# A nanobody against Nanoarchaeota Rpo4

## The starting interface

The starting design is a 119-residue nanobody (VHH) that sits on a mostly helical surface of DNA-directed RNA polymerase subunit Rpo4 from Nanoarchaeota. All structures and effects on binding described here are computed, not measured.

Target sequence: MEIGEKKIISLGYTREILKKIKEKRDLSYIEERTLKYIDSVYKLSQDKEEKILNKLNEINIKDELKIQILTLLPKNEEELRAILYTNTLAKEDMEKILNIIKDV

Starting nanobody: EVQLQESGGGLVQAGGSLRLSCAASGRTAGILIMGWFRQAPGKEREFVAEIAWKSGDTYYADSVKGRFTISRDNAKNTVYLQMNSLKPEDTAVYYCAAMVVTFGLTWYWGQGTQVTVSS

Predicted structure:
């Protein structure tokens, strides 16, 4: 659990950081598992990731939710509501999010 | 904001079995991996087993492969570790862990449950 200032950290950015660390030292087990997970699931180019994030930025939602949506890629309203948790969005905005990530 | 609660630890004779459970609560939609680590006295915490939440793919440490089985119950947001053919060297505190997407990737840990295997 984290308190204080937070920054948006995409999977692509995390991968690059871990690769740079690995050039200097052996990764811890947690770092290695994180890198392996990202490599197995992260299919987006940096350009495509940025375009999707730019479209999500047009919707008024927290930055944390944008990263979660991009990572989890909800396929329907039920999955998206689970990500939103206690946050609410208009039906129109929920449909817009699902359309933005549908082409992924 | 994911909370993990382990249960099922205890004392068992060598060759016996135990089943550990770990229930996740809170913002569980972001869970990507759940798994088990263990820490014997004076040693570093080490990986035991994990399950990828979406795919169901499992991975095990070599020292437990064939003896331990990780599984999940999606409806209960719970992961299980079936430990068979237990050996004294399996004695440790077993920690549930989850990798969760937040602003990035964050690992959450349970409080641990003691497993003691007597000879």
């Amino acid at each position: 659990m984290e308190i204080g200032e937070k920054k948006i950290i995409s999977l692509g950015y995390t991968r690059e950081i871990l690769k740079k660390i690995k050039e200097k030292r052996d990764l811890s087990y947690i770092e290695e598992r994180t890198l392996k997970y990202i490599d197995s699931v992260y299919k987006l180019s940096q350009d495509k990731e940025e375009k999707i994030l730019n479209k999500l930025n047009e919707i008024n939602i927290k930055d944390e939710l944008k990263i979660q949506i991009l990572t989890l890629l909800p396929k329907n309203e039920e999955e998206l509501r689970a990500i939103l948790y206690t946050n609410t969005l208009a039906k129109e905005d929920m449909e817009k999010i699902l359309n933005i990530i549908k082409d992924v | 904001e994911v909370q993990l609660q382990e249960s099922g630890g205890g004392l068992v004779q060598a060759g016996g079995s135990l089943r550990l459970s770990c229930a996740a609560s809170g913002r569980t939609a972001g869970i990507l991996i759940m798994g088990w680590f263990r820490q014997a006295p004076g040693k570093e915490r080490e990986f035991v087993a994990e399950i990828a939440w979406k795919s169901g793919d499992t991975y095990y440490a070599d020292s437990v492969k064939g003896r331990f089985t990780i599984s999940r119950d999606n409806a209960k947001n719970t992961v299980y570790l079936q430990m068979n053919s237990l050996k004294p060297e399996d004695t440790a505190v077993y920690y549930c862990a989850a990798m969760v997407v937040t602003f990035g990737l964050t690992w959450y840990w349970g409080q641990g449950t003691q497993v003691t295997v007597s000879s």

Numbering is sequential along each chain and follows no antibody scheme. Residues belong to the nanobody unless marked as the target's.

In CDR1, R27 forms a salt bridge with target E64, A29 rests on target A82 and I83, and L32 and I33 meet target Y37. CDR2 pairs E50 with target R33. CDR3 lays M99, V101, F103, L105 and W107 across the surface, while framework residues F37, F47 and W109 together cover target Y29 and I30.

Each candidate is made from and compared with the reference, meaning the best design so far.

## CDR1 and the CDR3 hydrophobics

The first candidate is T102→Q + W107→L. In CDR3, T102 only grazes target E64, I67 and Q68, whereas W107 lies against target I30 and hydrogen-bonds to target T34. The pair is predicted to be severely damaging, and no reliable pose emerges. Leucine lacks the indole's broad face and its hydrogen-bond donor, a plausible cause, although Q102 may contribute.

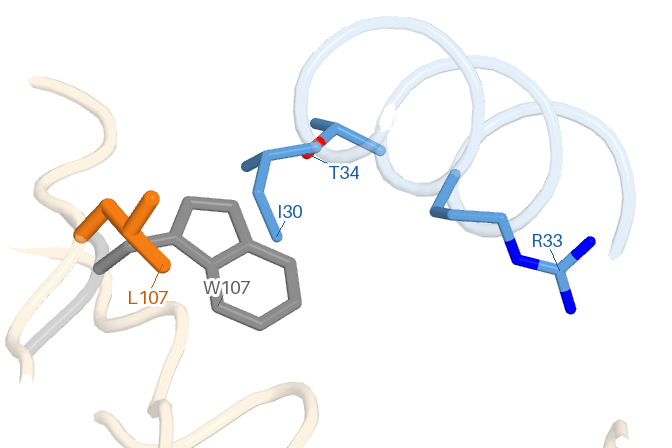
W107→L beside target I30, R33 and T34, with the old side chain gray, the new one orange and target residues blue. Each close-up shows one of several predicted models, with close polar atoms joined by dashes; only those that persist from model to model count as bonds in the text.

G30→L adds a side chain to a CDR1 glycine that just brushes target L72. This is expected to enhance affinity, and the candidate becomes the reference. L30 now leans on target Q68, while A29 loses target I83. The leucine probably fills space that glycine leaves empty.

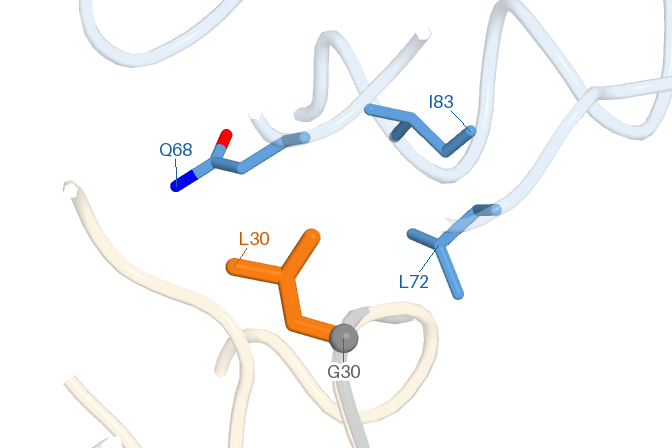
G30→L with target Q68, L72 and I83.

In G26→N + L32→A + F103→W, G26 starts at the edge of target Y85 and L32 against target Y37. In the current reference, F103 touches target I8 and E64 and makes a backbone-to-backbone hydrogen bond with target I9. The modelled interaction gets weaker. N26 has no lasting contact, A32 still reaches target Y37, and W103 meets target D63 and hydrogen-bonds to target E64, but loses the backbone bond. That loss or the smaller side chain at 32 could be responsible.

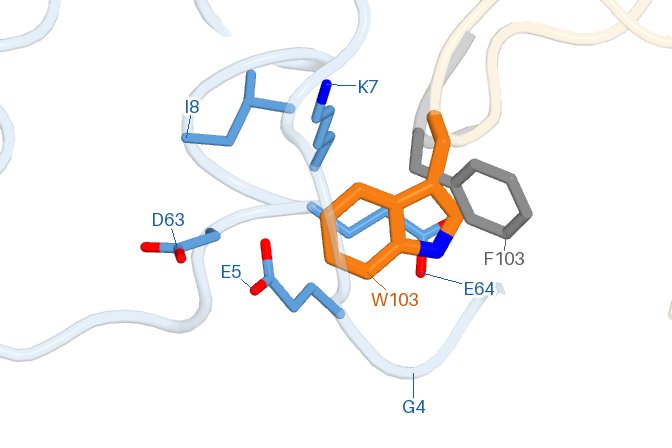
F103→W among target K7, I8, D63 and E64.

F103→L changes the same phenylalanine alone. It is predicted to be tolerated, with no clear gain, so the reference stands. L103 keeps the backbone bond to target I9 and the contact with target E64, suggesting that the aromatic ring is dispensable.

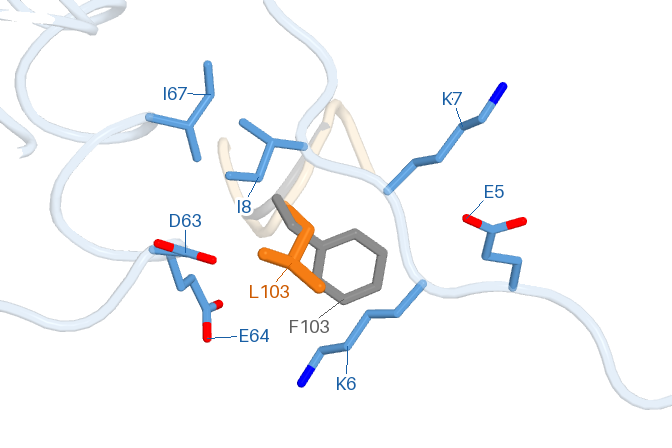
F103→L near target K7, I8, E64 and I67.

A29→L + S55→G alters an alanine resting on target A82 and a CDR2 serine with no stable target contact. The combination is predicted to destabilize the complex greatly. L29 still touches target A82, G55 remains unengaged, and R27 loses its hydrogen bond to target Q68. Crowding at 29 or a looser CDR2 is possible, but the contacts do not explain so large an effect.

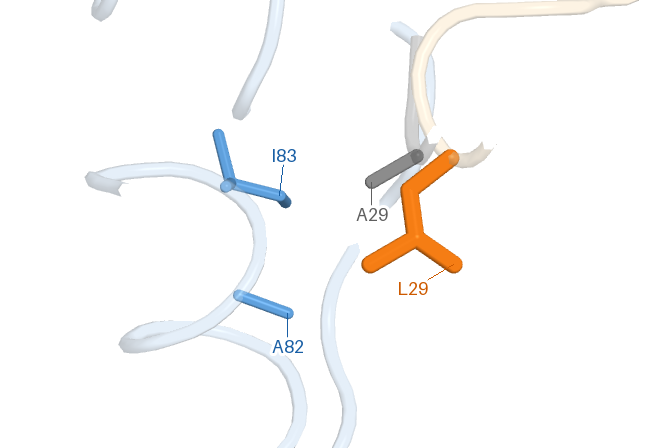
A29→L next to target A82 and I83.

R27→S + A29→N + L32→E lies wholly within CDR1. R27 hydrogen-bonds to target Q68 and the backbone of target I83 and lies along target Y85; A29 touches target A82, and L32 target Y37. The set is expected to reduce affinity sharply. The nanobody cannot be placed with confidence, perhaps because serine lacks arginine's reach and two nonpolar contacts turn polar.

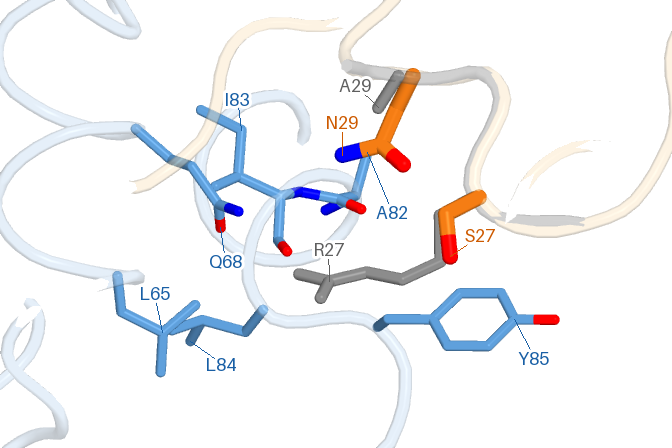
R27→S and A29→N overlaid on the reference pose, near target Q68, A82, I83 and Y85.

Next is I33→L + M99→F + F103→P. I33 and M99 share target Y37, M99 also touches target T34, and F103 holds the backbone bond to target I9. Together the mutations are predicted to be damaging. L33 and F99 keep the same partners, but P103 loses the bond, and L105 shifts from target I38 to target T14. Proline has no amide hydrogen and restricts the backbone, making it a likely contributor.

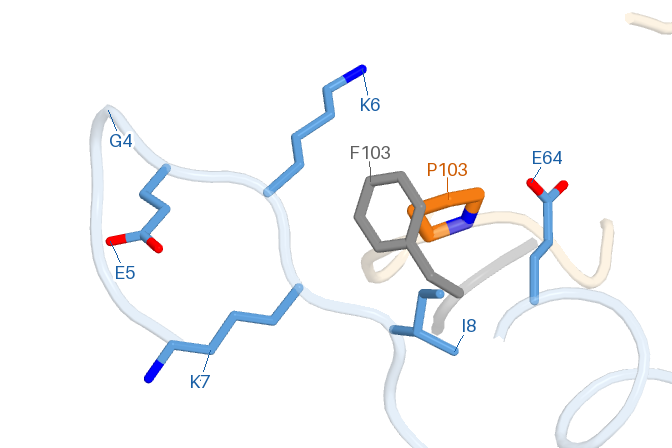
F103→P with target K6, K7, I8 and E64.

## CDR2 and the surface around target E64

K54→R + T102→R places arginines at two lightly engaged positions: K54 skims target L72, and T102 skims target E64, I67 and Q68. The modelled interaction gets stronger, and both mutations are carried forward. R54 lies against target L72 and hydrogen-bonds to its backbone. R102 forms a salt bridge with target E64 and a backbone hydrogen bond to target Q68. Arginine's length and charge appear to turn near misses into polar contacts, though neither mutation is tested alone.

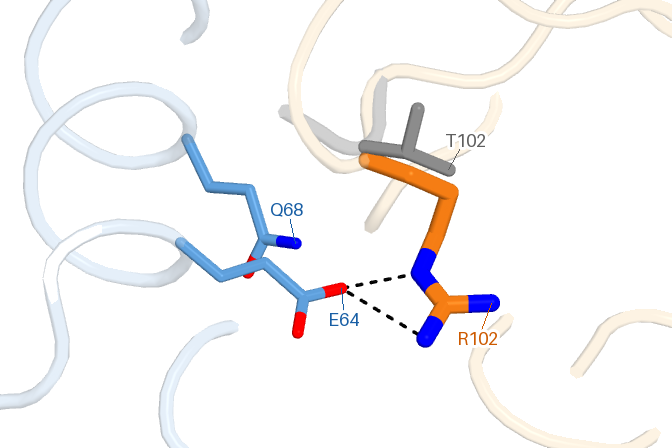
T102→R beside target E64 and Q68.

M99→L + R102→G replaces the methionine on target T34 and Y37 and the arginine newly paired with target E64. This candidate is expected to reduce affinity. L99 retains only target Y37, and G102 makes neither the salt bridge nor the bond to target Q68. The missing arginine is a reasonable suspect, and glycine may also loosen the loop.

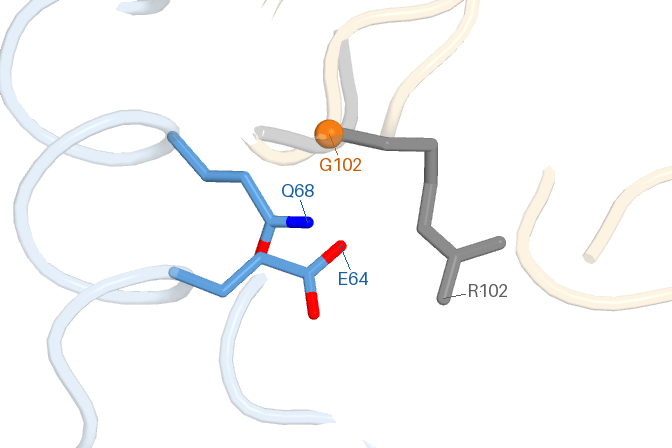
R102→G beside target E64 and Q68.

I33→L + A52→K + F103→G spans all three CDRs. I33 touches target Y37, A52 has no regular partner, and F103 lies on target K7, I8 and E64 while bonding to target I9. The trio is predicted to stabilize the complex and becomes the reference. L33 stays on target Y37, where K52 joins it and also hydrogen-bonds to target S40. G103 keeps the bond to target I9 and adds a backbone bond to target E64. Lysine plausibly suits its site by offering a nonpolar stem and a polar tip, while position 103 seems to work through its main chain.

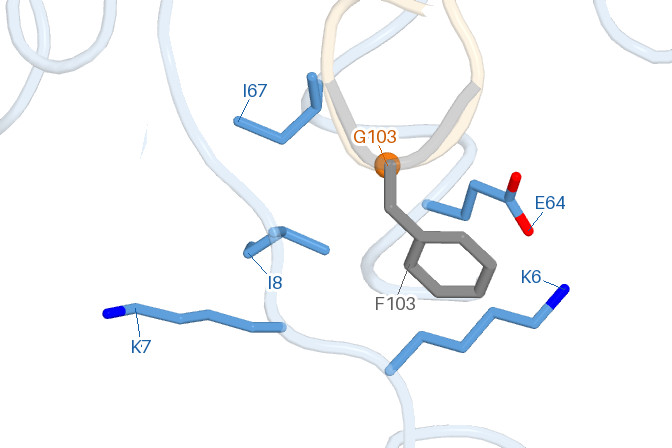
F103→G near target K7, I8, E64 and I67.

A29→P + E50→D changes the alanine on target A82 and shortens the glutamate paired with target R33. The pair is predicted to be tolerated, leaving the reference unchanged. Both contacts survive, which probably accounts for the even result. R27 loses its bond to target Q68 here too, so that loss need not be costly.

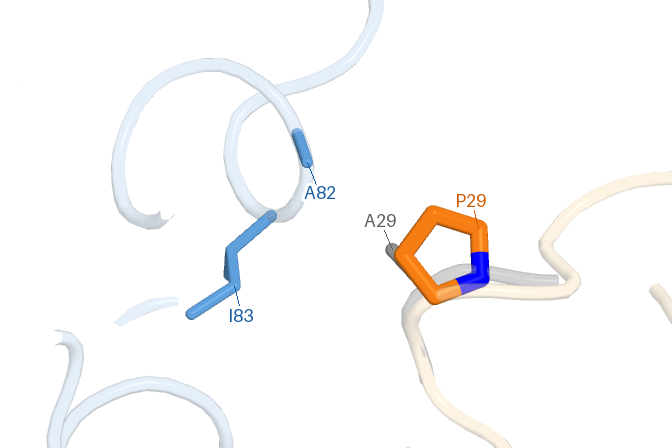
A29→P next to target A82 and I83.

In K52→I + G104→N, the lysine starts in contact with target Y37 and S40, and the glycine hardly reaches target I9. The modelled interaction stays about as strong, and neither mutation is kept. I52 gives up the hydrogen bond but covers target Y37 and V41, while N104 only brushes the target's N-terminal stretch. Nonpolar contact may compensate for the lost bond.

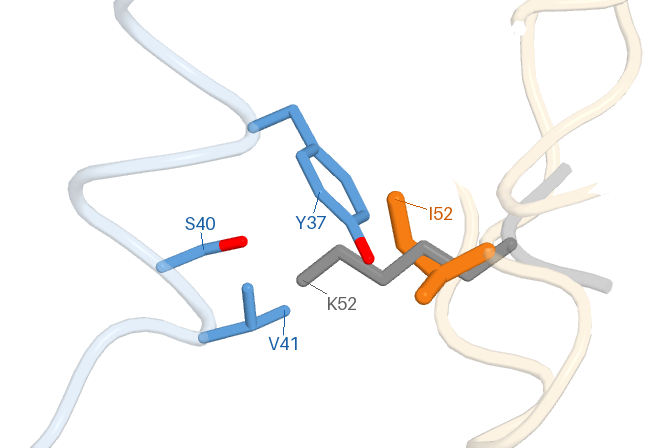
K52→I with target Y37, S40 and V41.

## The target's Y37 helix and neighbouring patches

L33→Y + W107→Y replaces the leucine on target Y37 and the tryptophan that covers target I30 and R33 and hydrogen-bonds to target T34. The result is predicted to be highly damaging. Y33 still meets target Y37, but Y107 retains only target I30. Tyrosine probably cannot reproduce the indole's bonding geometry, and added bulk at 33 may also matter.

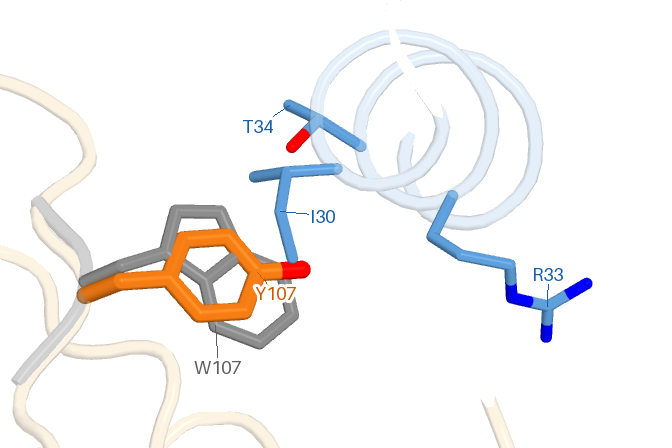
W107→Y against target I30, R33 and T34.

R27→N + M99→N + V101→S involves three patches: R27 contacts target Q68, I83 and Y85, M99 target T34 and Y37, and V101 target Q68, T71 and L72. These mutations are predicted to destabilize the complex severely, and no dependable pose is found. Small polar side chains presumably replace the nonpolar ones at 99 and 101 poorly, but their effect cannot be separated from losing R27.

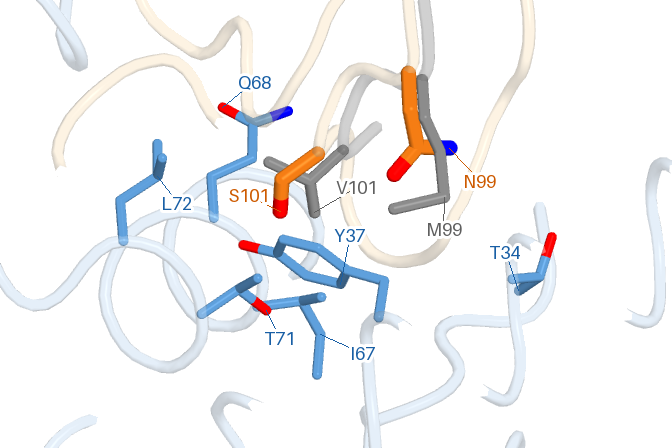
V101→S and M99→N overlaid on the reference pose, near target T34, Y37, Q68, T71 and L72.

M34→V + M99→L exchanges two methionines, the first without a lasting target contact and the second on target T34 and Y37. The pair is predicted to be advantageous and becomes the reference. V34 stays off the target and L99 touches only target Y37, but framework F37 gains target Y29 and R33, and R45 replaces E46 on target Y29. V34 may subtly adjust how the nanobody sits. The result also suggests that R102→G was the liability when L99 appeared earlier.

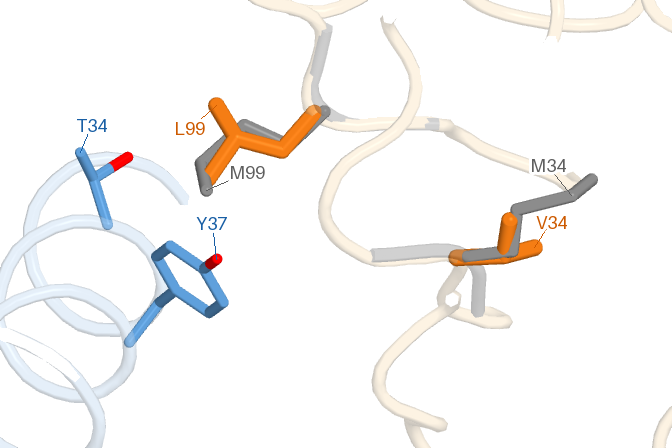
M99→L and M34→V with target T34 and Y37.

G26→D + L105→F alters the glycine bordering target Y85 and the leucine seated on target L11 and I38. The modelled interaction gets weaker. D26 finds no stable partner, and F105 leaves target I38 to spread over target S10, L11, T14 and T71. Touching more residues need not mean fitting better: the ring may be too large for leucine's place, or CDR1 may prefer glycine at 26.

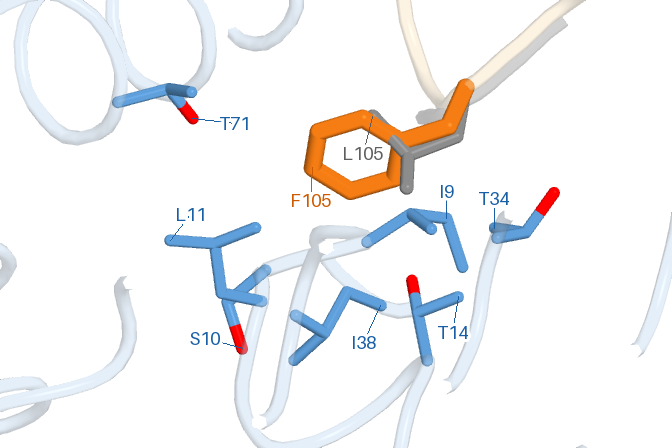
L105→F among target S10, L11, T14, I38 and T71.

L99→S changes only the leucine lying against target Y37. It is expected to reduce affinity greatly. S99 has no persistent target contact, and the losses spread: F37 leaves target R33, R45 leaves target Y29, and R102 loses its backbone bond to target Q68. Nonpolar bulk at 99 apparently helps seat the wider interface.

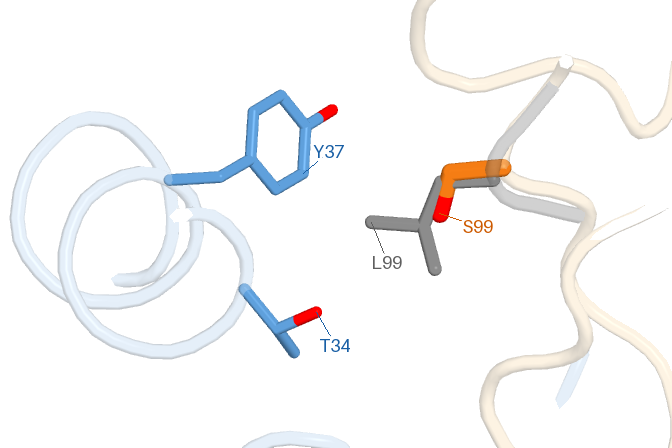
L99→S beside target T34 and Y37.

V34→M + K52→A + R102→T restores three starting residues. V34 has no regular target partner, K52 engages target Y37, S40 and V41, and R102 bonds to target E64 and Q68. The reversion is predicted to be damaging and is not kept. M34 and A52 make no lasting contact, and T102 keeps the backbone bond to target Q68 without the salt bridge. Losing the two basic side chains is a likely cause, though position 34 may contribute.

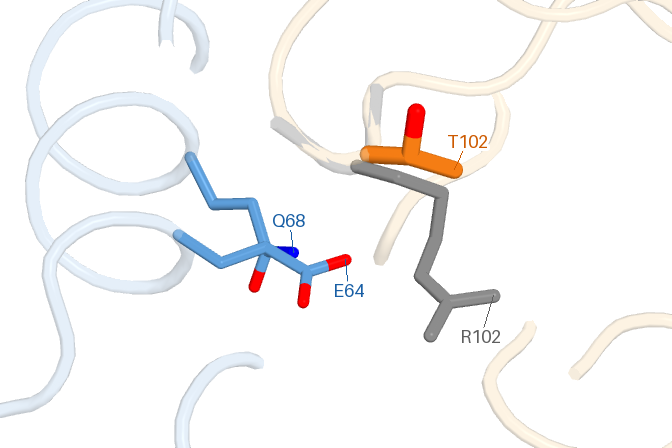
R102→T beside target E64 and Q68.

## The whole interface

The best design carries G30→L + I33→L + M34→V + A52→K + K54→R + M99→L + T102→R + F103→G. Its modelled interaction is far stronger than the starting design's, and its interface is predicted with confidence. In this complex R54 also forms a salt bridge with target E79.

Final nanobody: EVQLQESGGGLVQAGGSLRLSCAASGRTALILLVGWFRQAPGKEREFVAEIKWRSGDTYYADSVKGRFTISRDNAKNTVYLQMNSLKPEDTAVYYCAALVVRGGLTWYWGQGTQVTVSS

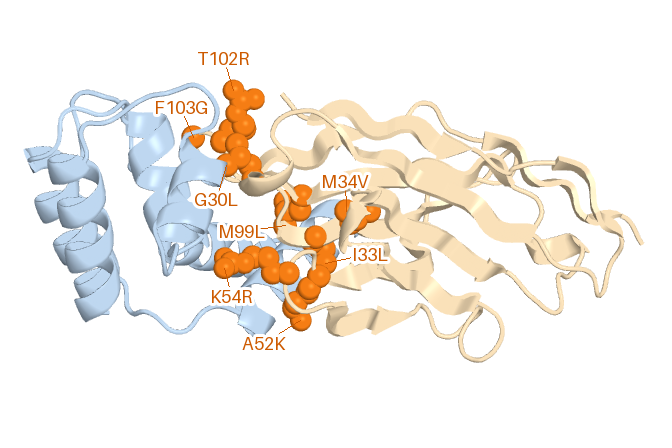
The final complex, with the target pale blue, the nanobody pale orange and side chains that differ from the start as orange spheres.

The predictions favor a nonpolar centre: L32, L33 and L99 around target Y37, L30 and V101 around target Q68, L105 on target L11 and I38, and W107 covering target I30 while bonding to target T34. Around it they favor long basic side chains, with R27 reaching target I83 and Y85, R54 target L72 and E79, and R102 target E64. Position 50 accepts either acid opposite target R33, and position 52 suits lysine or isoleucine, both able to reach target Y37. Position 103 can be as small as glycine, with its backbone bond to target I9 preserved.

The clearest thing to avoid is a small polar residue at 99. On the less direct evidence of combined mutations, the predictions also disfavor replacing W107, shortening R27 or R102, making 32 or 101 polar, and placing leucine at 29, phenylalanine at 105, or proline or tryptophan at 103.